# A nanobody against an acyl carrier protein

Acyl carrier proteins are distinguished by a conserved serine, which bears the phosphopantetheine arm that holds a growing acyl chain. The target here was one such protein from Micrococcaceae, and the binder was a 126-residue nanobody.

Target sequence: MDNNLTSFQLLQSLLIERMSIDSDEIIPKASLRDDLGMDSLDALELVAGLDEDLGIKLSEEHLANLYTVQDVVHYIDRARAGDI

Starting nanobody: QVQLQESGGGLVQAGGSLRLSCAASGNISRIKVVGWYRQAPGKERELVASIDRLGDTNYADSVKGRFTISRDNAKNTVYLQMNSLKPEDTAVYYCAAAKKSPPSGVRLREEDVDYWGQGTQVTVSS

A model of the two together, with the target as the first chain:
């Protein structure tokens, strides 16, 4: 894992590479559901990607309470800081 | 890019059946919803049926109980089985695909379709 990348950059790479989301759609205020068009299969892939690529555990139930790209970035920040 | 190829259209007598197929190729990993629209002469294009990756379906009221949308993931193909056809079903039928799922219970809007097929004519004679 590249510690020089921001949490946003890490999430951006994951969304592009694993889920083929266009890079210009990935902005902090974007809704995962309404703007990025993520369905429940995408949510499972995101959970898997956070674990496999970043070592960050996130249950799908907890992801359902995260609504925007920035919400996920904040979660990644907390995990990287050891706060969760 | 995604390419959608329709087949199965034709002429059929009222009360008959047809099955339309829509084969998808290209960069299809992003496709979340596939559906069928139709356009009769002088009318606006309307959603007939759609199916998402989870198998959830949506139907126009006018076709409920007569049409069934289904998919074969191994062939990347979506089918529209049209039974009990009526002259009012006469139209050009278009396969449509979208990269974003509509909210639960919300019908796929034409403006949100990302890819269209070329269309296949269905003609139902009385």
């Amino acid at each position: 894992m590249d510690n020089n990348l921001t949490s946003f950059q890490l999430l951006q790479s994951l969304l592009i590479e694993r889920m083929s989301i266009d890079s210009d759609e990935i902005i902090p205020k974007a809704s995962l559901r309404d703007d990025l068009g993520m369905d429940s299969l995408d949510a499972l892939e995101l959970v898997a990607g956070l674990d496999e690529d970043l070592g960050i555990k996130l249950s799908e139930e907890h992801l359902a309470n995260l609504y925007t790209v920035q919400d996920v970035v904040h979660y990644i920040d907390r995990a990287r800081a050891g706060d969760i | 890019q995604v390419q959608l190829q329709e087949s199965g259209g034709g002429l059929v007598q009222a009360g008959g059946s047809l099955r339309l197929s829509c084969a998808a190729s290209g960069n299809i990993s992003r496709i979340k919803v596939v559906g069928w629209y139709r356009q009769a002469p002088g009318k606006e294009r309307e959603l007939v049926a759609s199916i998402d990756r989870l198998g959830d379906t949506n139907y126009a009221d006018s076709v409920k109980g007569r049409f069934t949308i289904s998919r074969d993931n191994a062939k990347n193909t979506v089918y529209l089985q049209m039974n009990s056809l009526k002259p009012e079903d006469t139209a050009v039928y278009y396969c449509a695909a979208a990269k974003k799922s509509p909210p639960s219970g919300v019908r796929l809007r034409e403006e949100d379709v990302d890819y269209w097929g070329q269309g296949t004519q269905v003609t139902v004679s009385s």

All structures and binding outcomes described here were computed, and none was measured. Each variant was made from, and compared with, the best design so far, called the reference. Edits always refer to the nanobody, whose residues are numbered sequentially along the chain.

## The CDR2 and CDR3 loops

The first variant carried Arg53→His + Leu54→Met in CDR2. The starting design had no reliable placement on the target, so neither original residue had known partners. The pair, when placed in the reference, shifted predicted binding unfavorably and was dropped. This variant could not be placed reliably either, leaving no contacts to explain the loss.

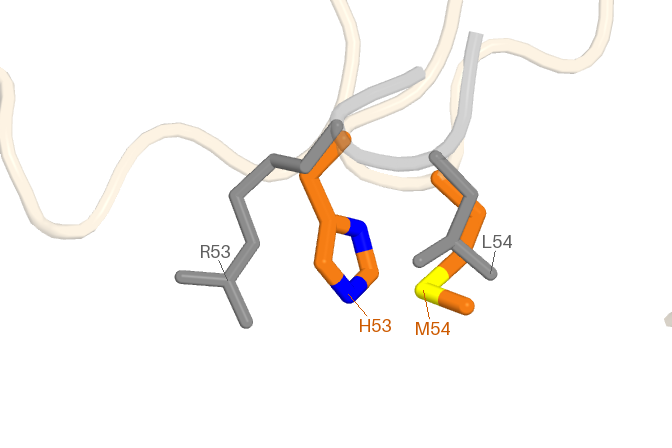
Arg53→His + Leu54→Met, with the old binder laid onto the new pose and no target residue near enough to draw; close-ups show old side chains in gray, new ones in orange and target residues in blue. Here and below, any dashes link polar atoms that lie close in one sampled model; some don't hold up in repeat predictions, and the text doesn't count them.

Ser101→Phe + Asp114→Ala changed two CDR3 residues, likewise without known partners. The predicted consequence was stronger binding, and the variant became the reference. A defined complex emerged, in which Phe101 lay against target Asp39 and formed a backbone-to-backbone hydrogen bond with target Gly37. Ala114 made no lasting contact. The ring may have supplied packing surface, and losing an aspartate may have eased repulsion from this acidic protein, but the contributions could not be separated.

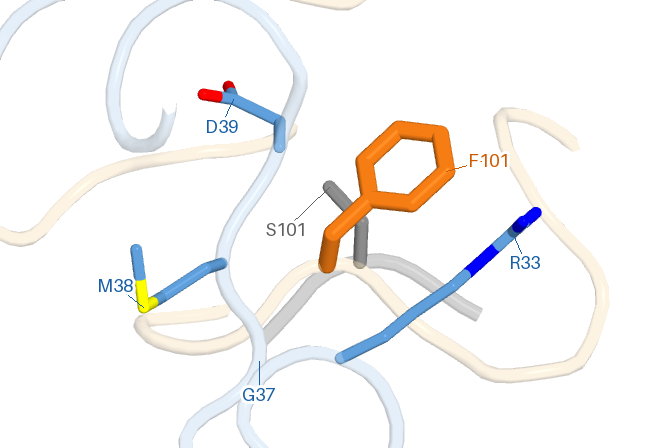
Ser101→Phe beside target Arg33, Gly37, Met38 and Asp39.

## Around the target's Asp35–Asp42 stretch

Lys32→Arg replaced a CDR1 lysine that formed a salt bridge with target Asp42. It yielded a binder predicted to grip less firmly than the reference, so lysine stayed. The binding arrangement became uncertain even though the charge was conserved, and the contacts did not reveal why.

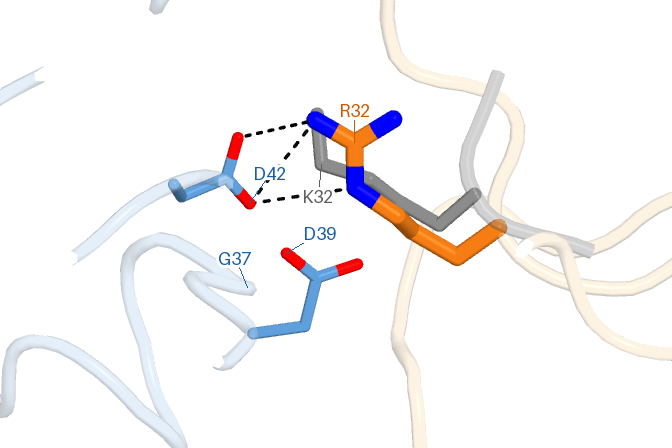
Lys32→Arg near target Gly37, Asp39 and Asp42.

Lys100→Leu altered a CDR3 residue that paired with target Glu25, donated a hydrogen bond to the backbone of Asp35, and rested on Leu36 and Gly37. The edit greatly destabilized the modelled complex and was rejected. No dependable structure remained. Leucine can pack but has no amino group, so the lost polar interactions were the likely cause.

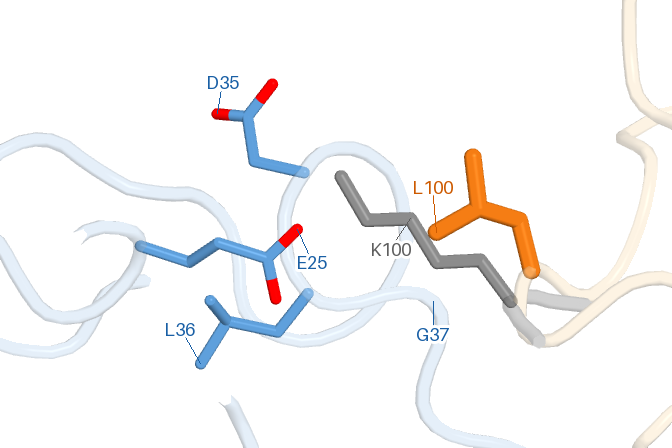
Lys100→Leu, laid onto the earlier design's pose, with target Glu25, Asp35, Leu36 and Gly37.

Phe101→Asn exchanged the ring lying on target Asp39, at the position bonded to Gly37, for a small amide. The variant showed reduced predicted binding and was set aside. Its position on the target was unresolved. Asparagine retains the same backbone groups, which suggested that the ring's packing mattered.

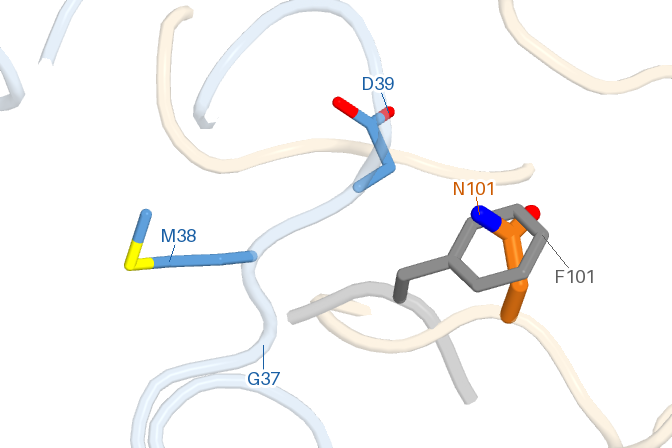
Phe101→Asn with target Gly37, Met38 and Asp39.

Ser29→Tyr + Lys100→Tyr replaced a serine that grazed target Ser20 and the lysine that bridged to target Glu25. In the reference, these edits shifted predicted binding sharply for the worse, and neither was kept. The complex was again poorly defined. As with leucine, losing the charge at position 100 was a plausible cause, although Tyr29 may have contributed.

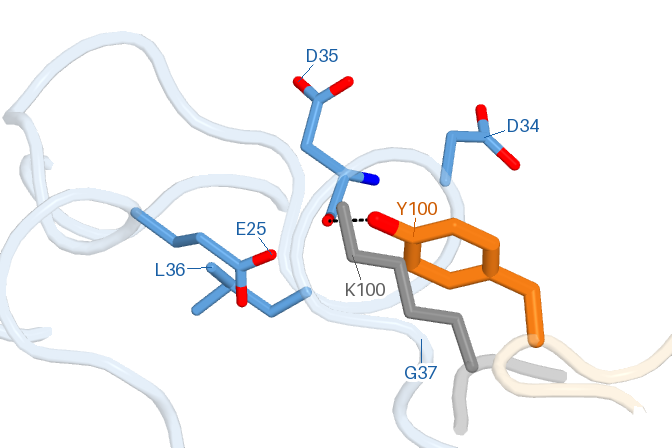
Lys100→Tyr among target Glu25, Asp34, Asp35, Leu36 and Gly37.

## CDR1 and the target's Met19–Asp22 segment

Ser29→Leu + Arg30→Asn changed the same serine and its neighbor. Arg30 had leaned on target Ser20, hydrogen-bonded to its backbone and formed a salt bridge with Asp22. The computed consequence was strengthened binding, and both edits entered the reference. Leu29 had no persistent partner and Asn30 only brushed target Met19 and Ser20, while the binder's Lys32 gained packing against target Asp39. CDR1 may have settled differently, but the local contacts did not explain the gain.

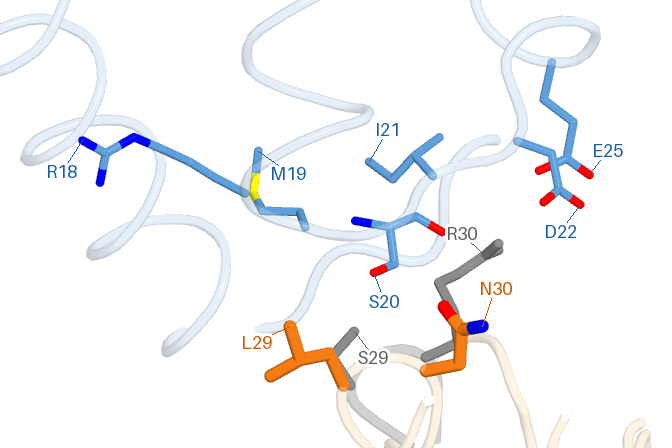
Ser29→Leu + Arg30→Asn along target Arg18 to Asp22, with Glu25.

Lys32→Arg was then made in this background, where the lysine touched target Asp39 and paired with Asp42. It yielded a binder expected to grip more firmly and was carried forward. Arg32 kept the Asp42 salt bridge and added a hydrogen bond to the backbone of target Met19, while the binder's Phe101 gained packing on target Gly37. The broad guanidinium group apparently linked two segments of the target. Since the same edit had earlier been unfavorable, its value probably depended on the changes at positions 29 and 30.

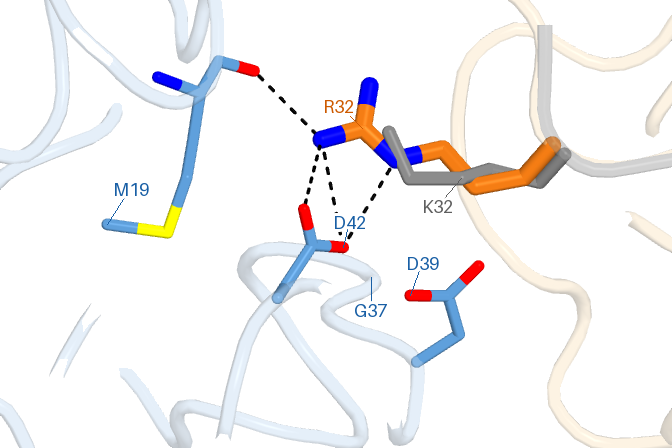
Lys32→Arg with target Met19, Gly37, Asp39 and Asp42.

## The surface around target Leu41

Arg53→Leu replaced a CDR2 arginine that formed salt bridges with target Asp39 and Asp42 and lay against Leu41. The modelled complex was strongly destabilized, and arginine was retained. No trustworthy arrangement was found. Leucine might suit Leu41, but it could not compensate the neighboring carboxylates.

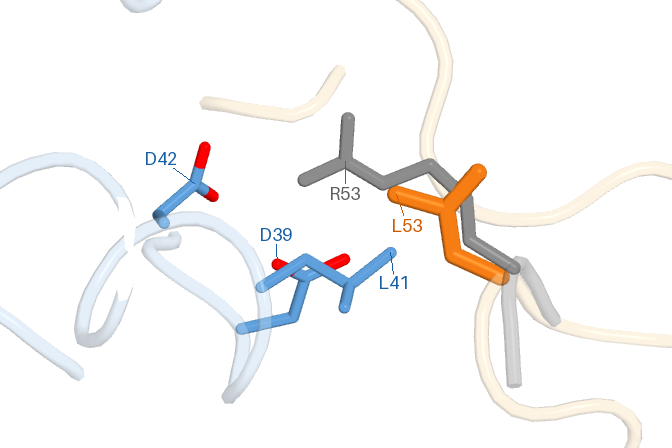
Arg53→Leu, laid onto the earlier design's pose, with target Asp39, Leu41 and Asp42.

Leu54→Asp + Phe101→Tyr altered a leucine in contact with target Leu41 and the phenylalanine that covered target Arg33, Gly37 and Asp39 and bonded to the Gly37 backbone. The variant showed greatly reduced predicted binding and was discarded. It lacked a well-defined complex. Aspartate would bring negative charge to a hydrophobic contact beside an acidic patch, and tyrosine's hydroxyl might also have fitted poorly; neither was tested alone.

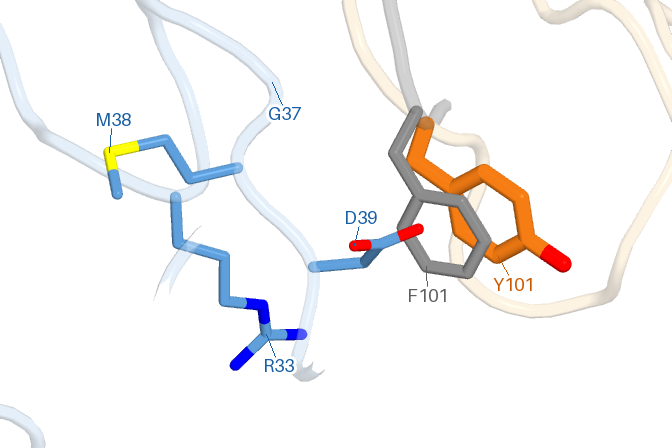
Phe101→Tyr with target Arg33, Gly37, Met38 and Asp39.

## CDR3 away from the contact surface

Val106→Thr exchanged a residue with no steady target contact for a polar one of similar shape. Placed in the reference, it shifted predicted binding favorably and was adopted. Thr106 also stayed clear of the target, but the binder's Asn27 and Asn30 gained hydrogen bonds to target Ser20. The effect was presumably indirect, perhaps through loop conformation.

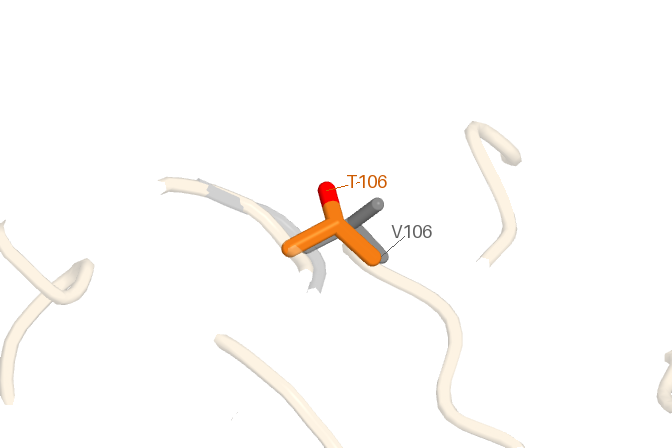
Val106→Thr, with no target residue close enough to be drawn.

## The Asp39–Asp42 patch and its flanks

Arg53→Glu + Leu54→Glu replaced the arginine spanning target Asp39 and Asp42 and the leucine beside it, both of which touched target Leu41. The predicted consequence was much weaker binding, and the reference stood. The variant had no credible placement, probably because its new carboxylates repelled those of the target.

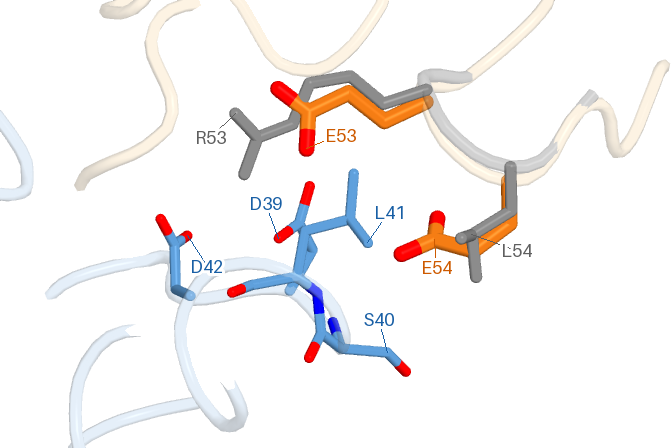
Arg53→Glu + Leu54→Glu, laid onto the earlier design's pose, facing target Asp39, Ser40, Leu41 and Asp42.

Arg53→Met put a long, flexible, neutral side chain in place of the same bridging arginine. It yielded a binder predicted to grip far less firmly and was not kept. Its contacts could not be established. Length and hydrophobic surface were apparently no substitute for the charge.

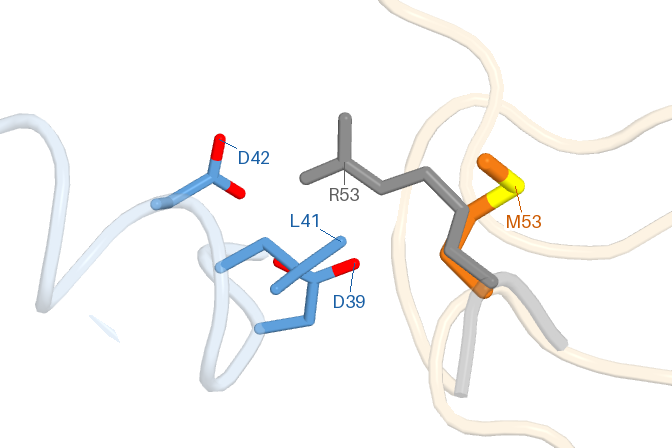
Arg53→Met, laid onto the earlier design's pose, with target Asp39, Leu41 and Asp42.

Asn27→Gly + Pro102→Phe changed an asparagine hydrogen-bonded to target Ser20 and a proline whose backbone bonded to target Arg33. The computed outcome was a severely destabilized complex, and both edits were dropped. The binding geometry became unclear. Glycine removed an amide side chain, and replacing proline may have loosened CDR3; either could have been responsible.

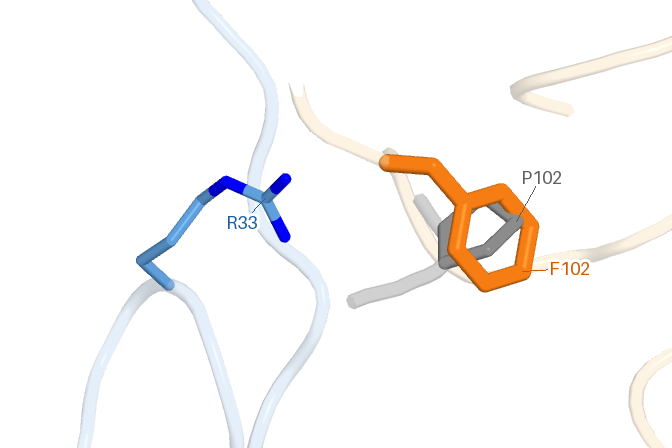
Pro102→Phe, laid onto the earlier design's pose, beside target Arg33.

Arg32→Lys restored the original residue where arginine linked the target's Met19 backbone and Asp42. The variant showed markedly reduced predicted binding, so arginine remained. Lys32 still paired with Asp42 and rested on Asp39, but the Met19 bond disappeared, as did the bonds from binder Asn27 and Asn30 to target Ser20. In this background, arginine seemed to hold CDR1 in position in a way that charge alone could not.

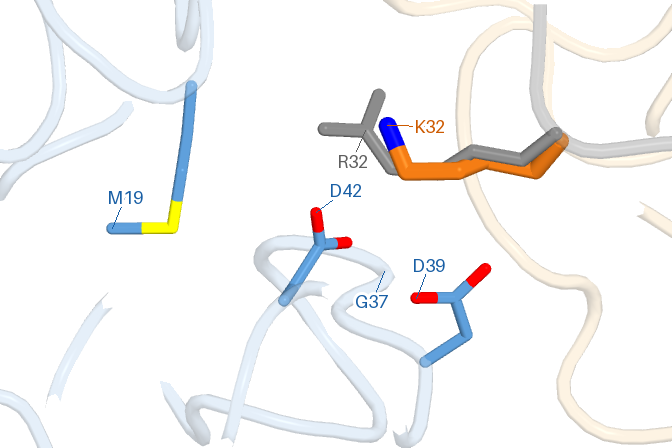
Arg32→Lys with target Met19, Gly37, Asp39 and Asp42.

Arg53→His placed an imidazole where arginine engaged target Asp39, Leu41 and Asp42. On its own in the reference, this edit shifted predicted binding very unfavorably and was rejected. No convincing complex was obtained. Shorter and mostly uncharged at neutral pH, histidine probably could not sustain the salt bridges.

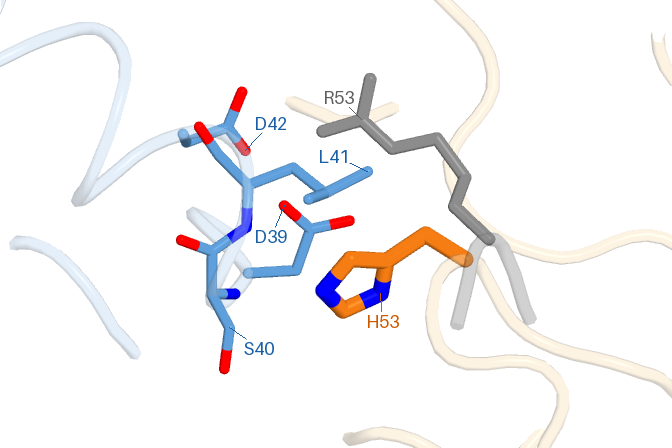
Arg53→His, laid onto the earlier design's pose, with target Asp39, Ser40, Leu41 and Asp42.

Arg32→Lys + Phe101→Ser reverted the arginine bound to target Met19 and Asp42, and the phenylalanine that lay on target Arg33 and Asp39 and bonded to Gly37. The predicted consequence was greatly weakened binding, and the reference was unchanged. Lys32 held Asp42 but not Met19, and binder Asn27 lost its bond to target Ser20. Ser101 touched Gly37 and kept the backbone bond, but no longer covered Arg33 or Asp39. Because the lysine edit alone had been very costly, serine's share was uncertain.

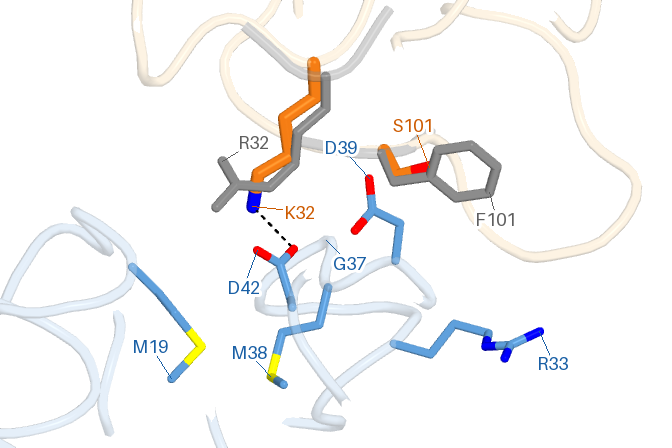
Arg32→Lys + Phe101→Ser with target Met19, Arg33, Gly37, Met38, Asp39 and Asp42.

## The assembled interface

The best design carried Ser29→Leu + Arg30→Asn + Lys32→Arg + Ser101→Phe + Val106→Thr + Asp114→Ala. It was predicted to bind far better than the starting nanobody, through a well-defined interface.

Final nanobody: QVQLQESGGGLVQAGGSLRLSCAASGNILNIRVVGWYRQAPGKERELVASIDRLGDTNYADSVKGRFTISRDNAKNTVYLQMNSLKPEDTAVYYCAAAKKFPPSGTRLREEDVAYWGQGTQVTVSS

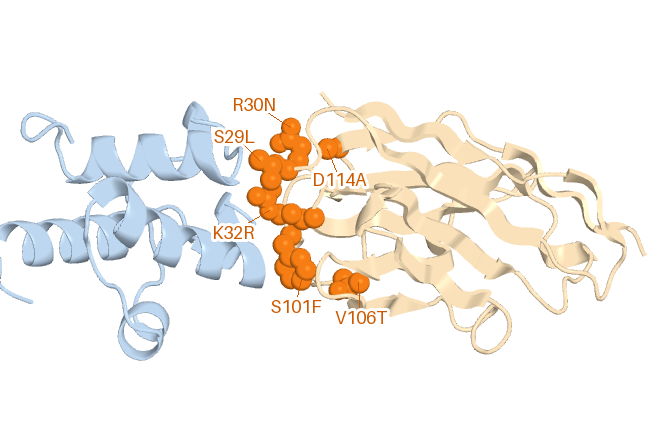
The whole final complex, with the target in pale blue, the binder in pale orange and side chains that differ from the start as orange spheres.

The predictions favored long, positively charged side chains facing the target's carboxylates. Binder Arg53 spanned target Asp39 and Asp42, Lys100 met Glu25, and Lys99, never varied, paired with Asp22. Binder position 32 favored arginine, reaching both Asp42 and the Met19 backbone, but only once Leu29 and Asn30 were present.

Around these charges, the favored design used hydrophobic packing: binder Phe101 over target Arg33 and Asp39, Leu54 on Leu41, and Leu29 on Ser20. Binder Asn27 and Asn30 supplied hydrogen bonds to target Ser20, helped indirectly by Thr106, while the backbone of binder residues 101 and 102 engaged target Gly37 and Arg33. The models argued against neutral replacements at binder positions 53 and 100, acidic residues at 53 and 54, and small polar residues at 101. Against this target, they favored positive charge with the reach and shape to engage several neighboring groups at once.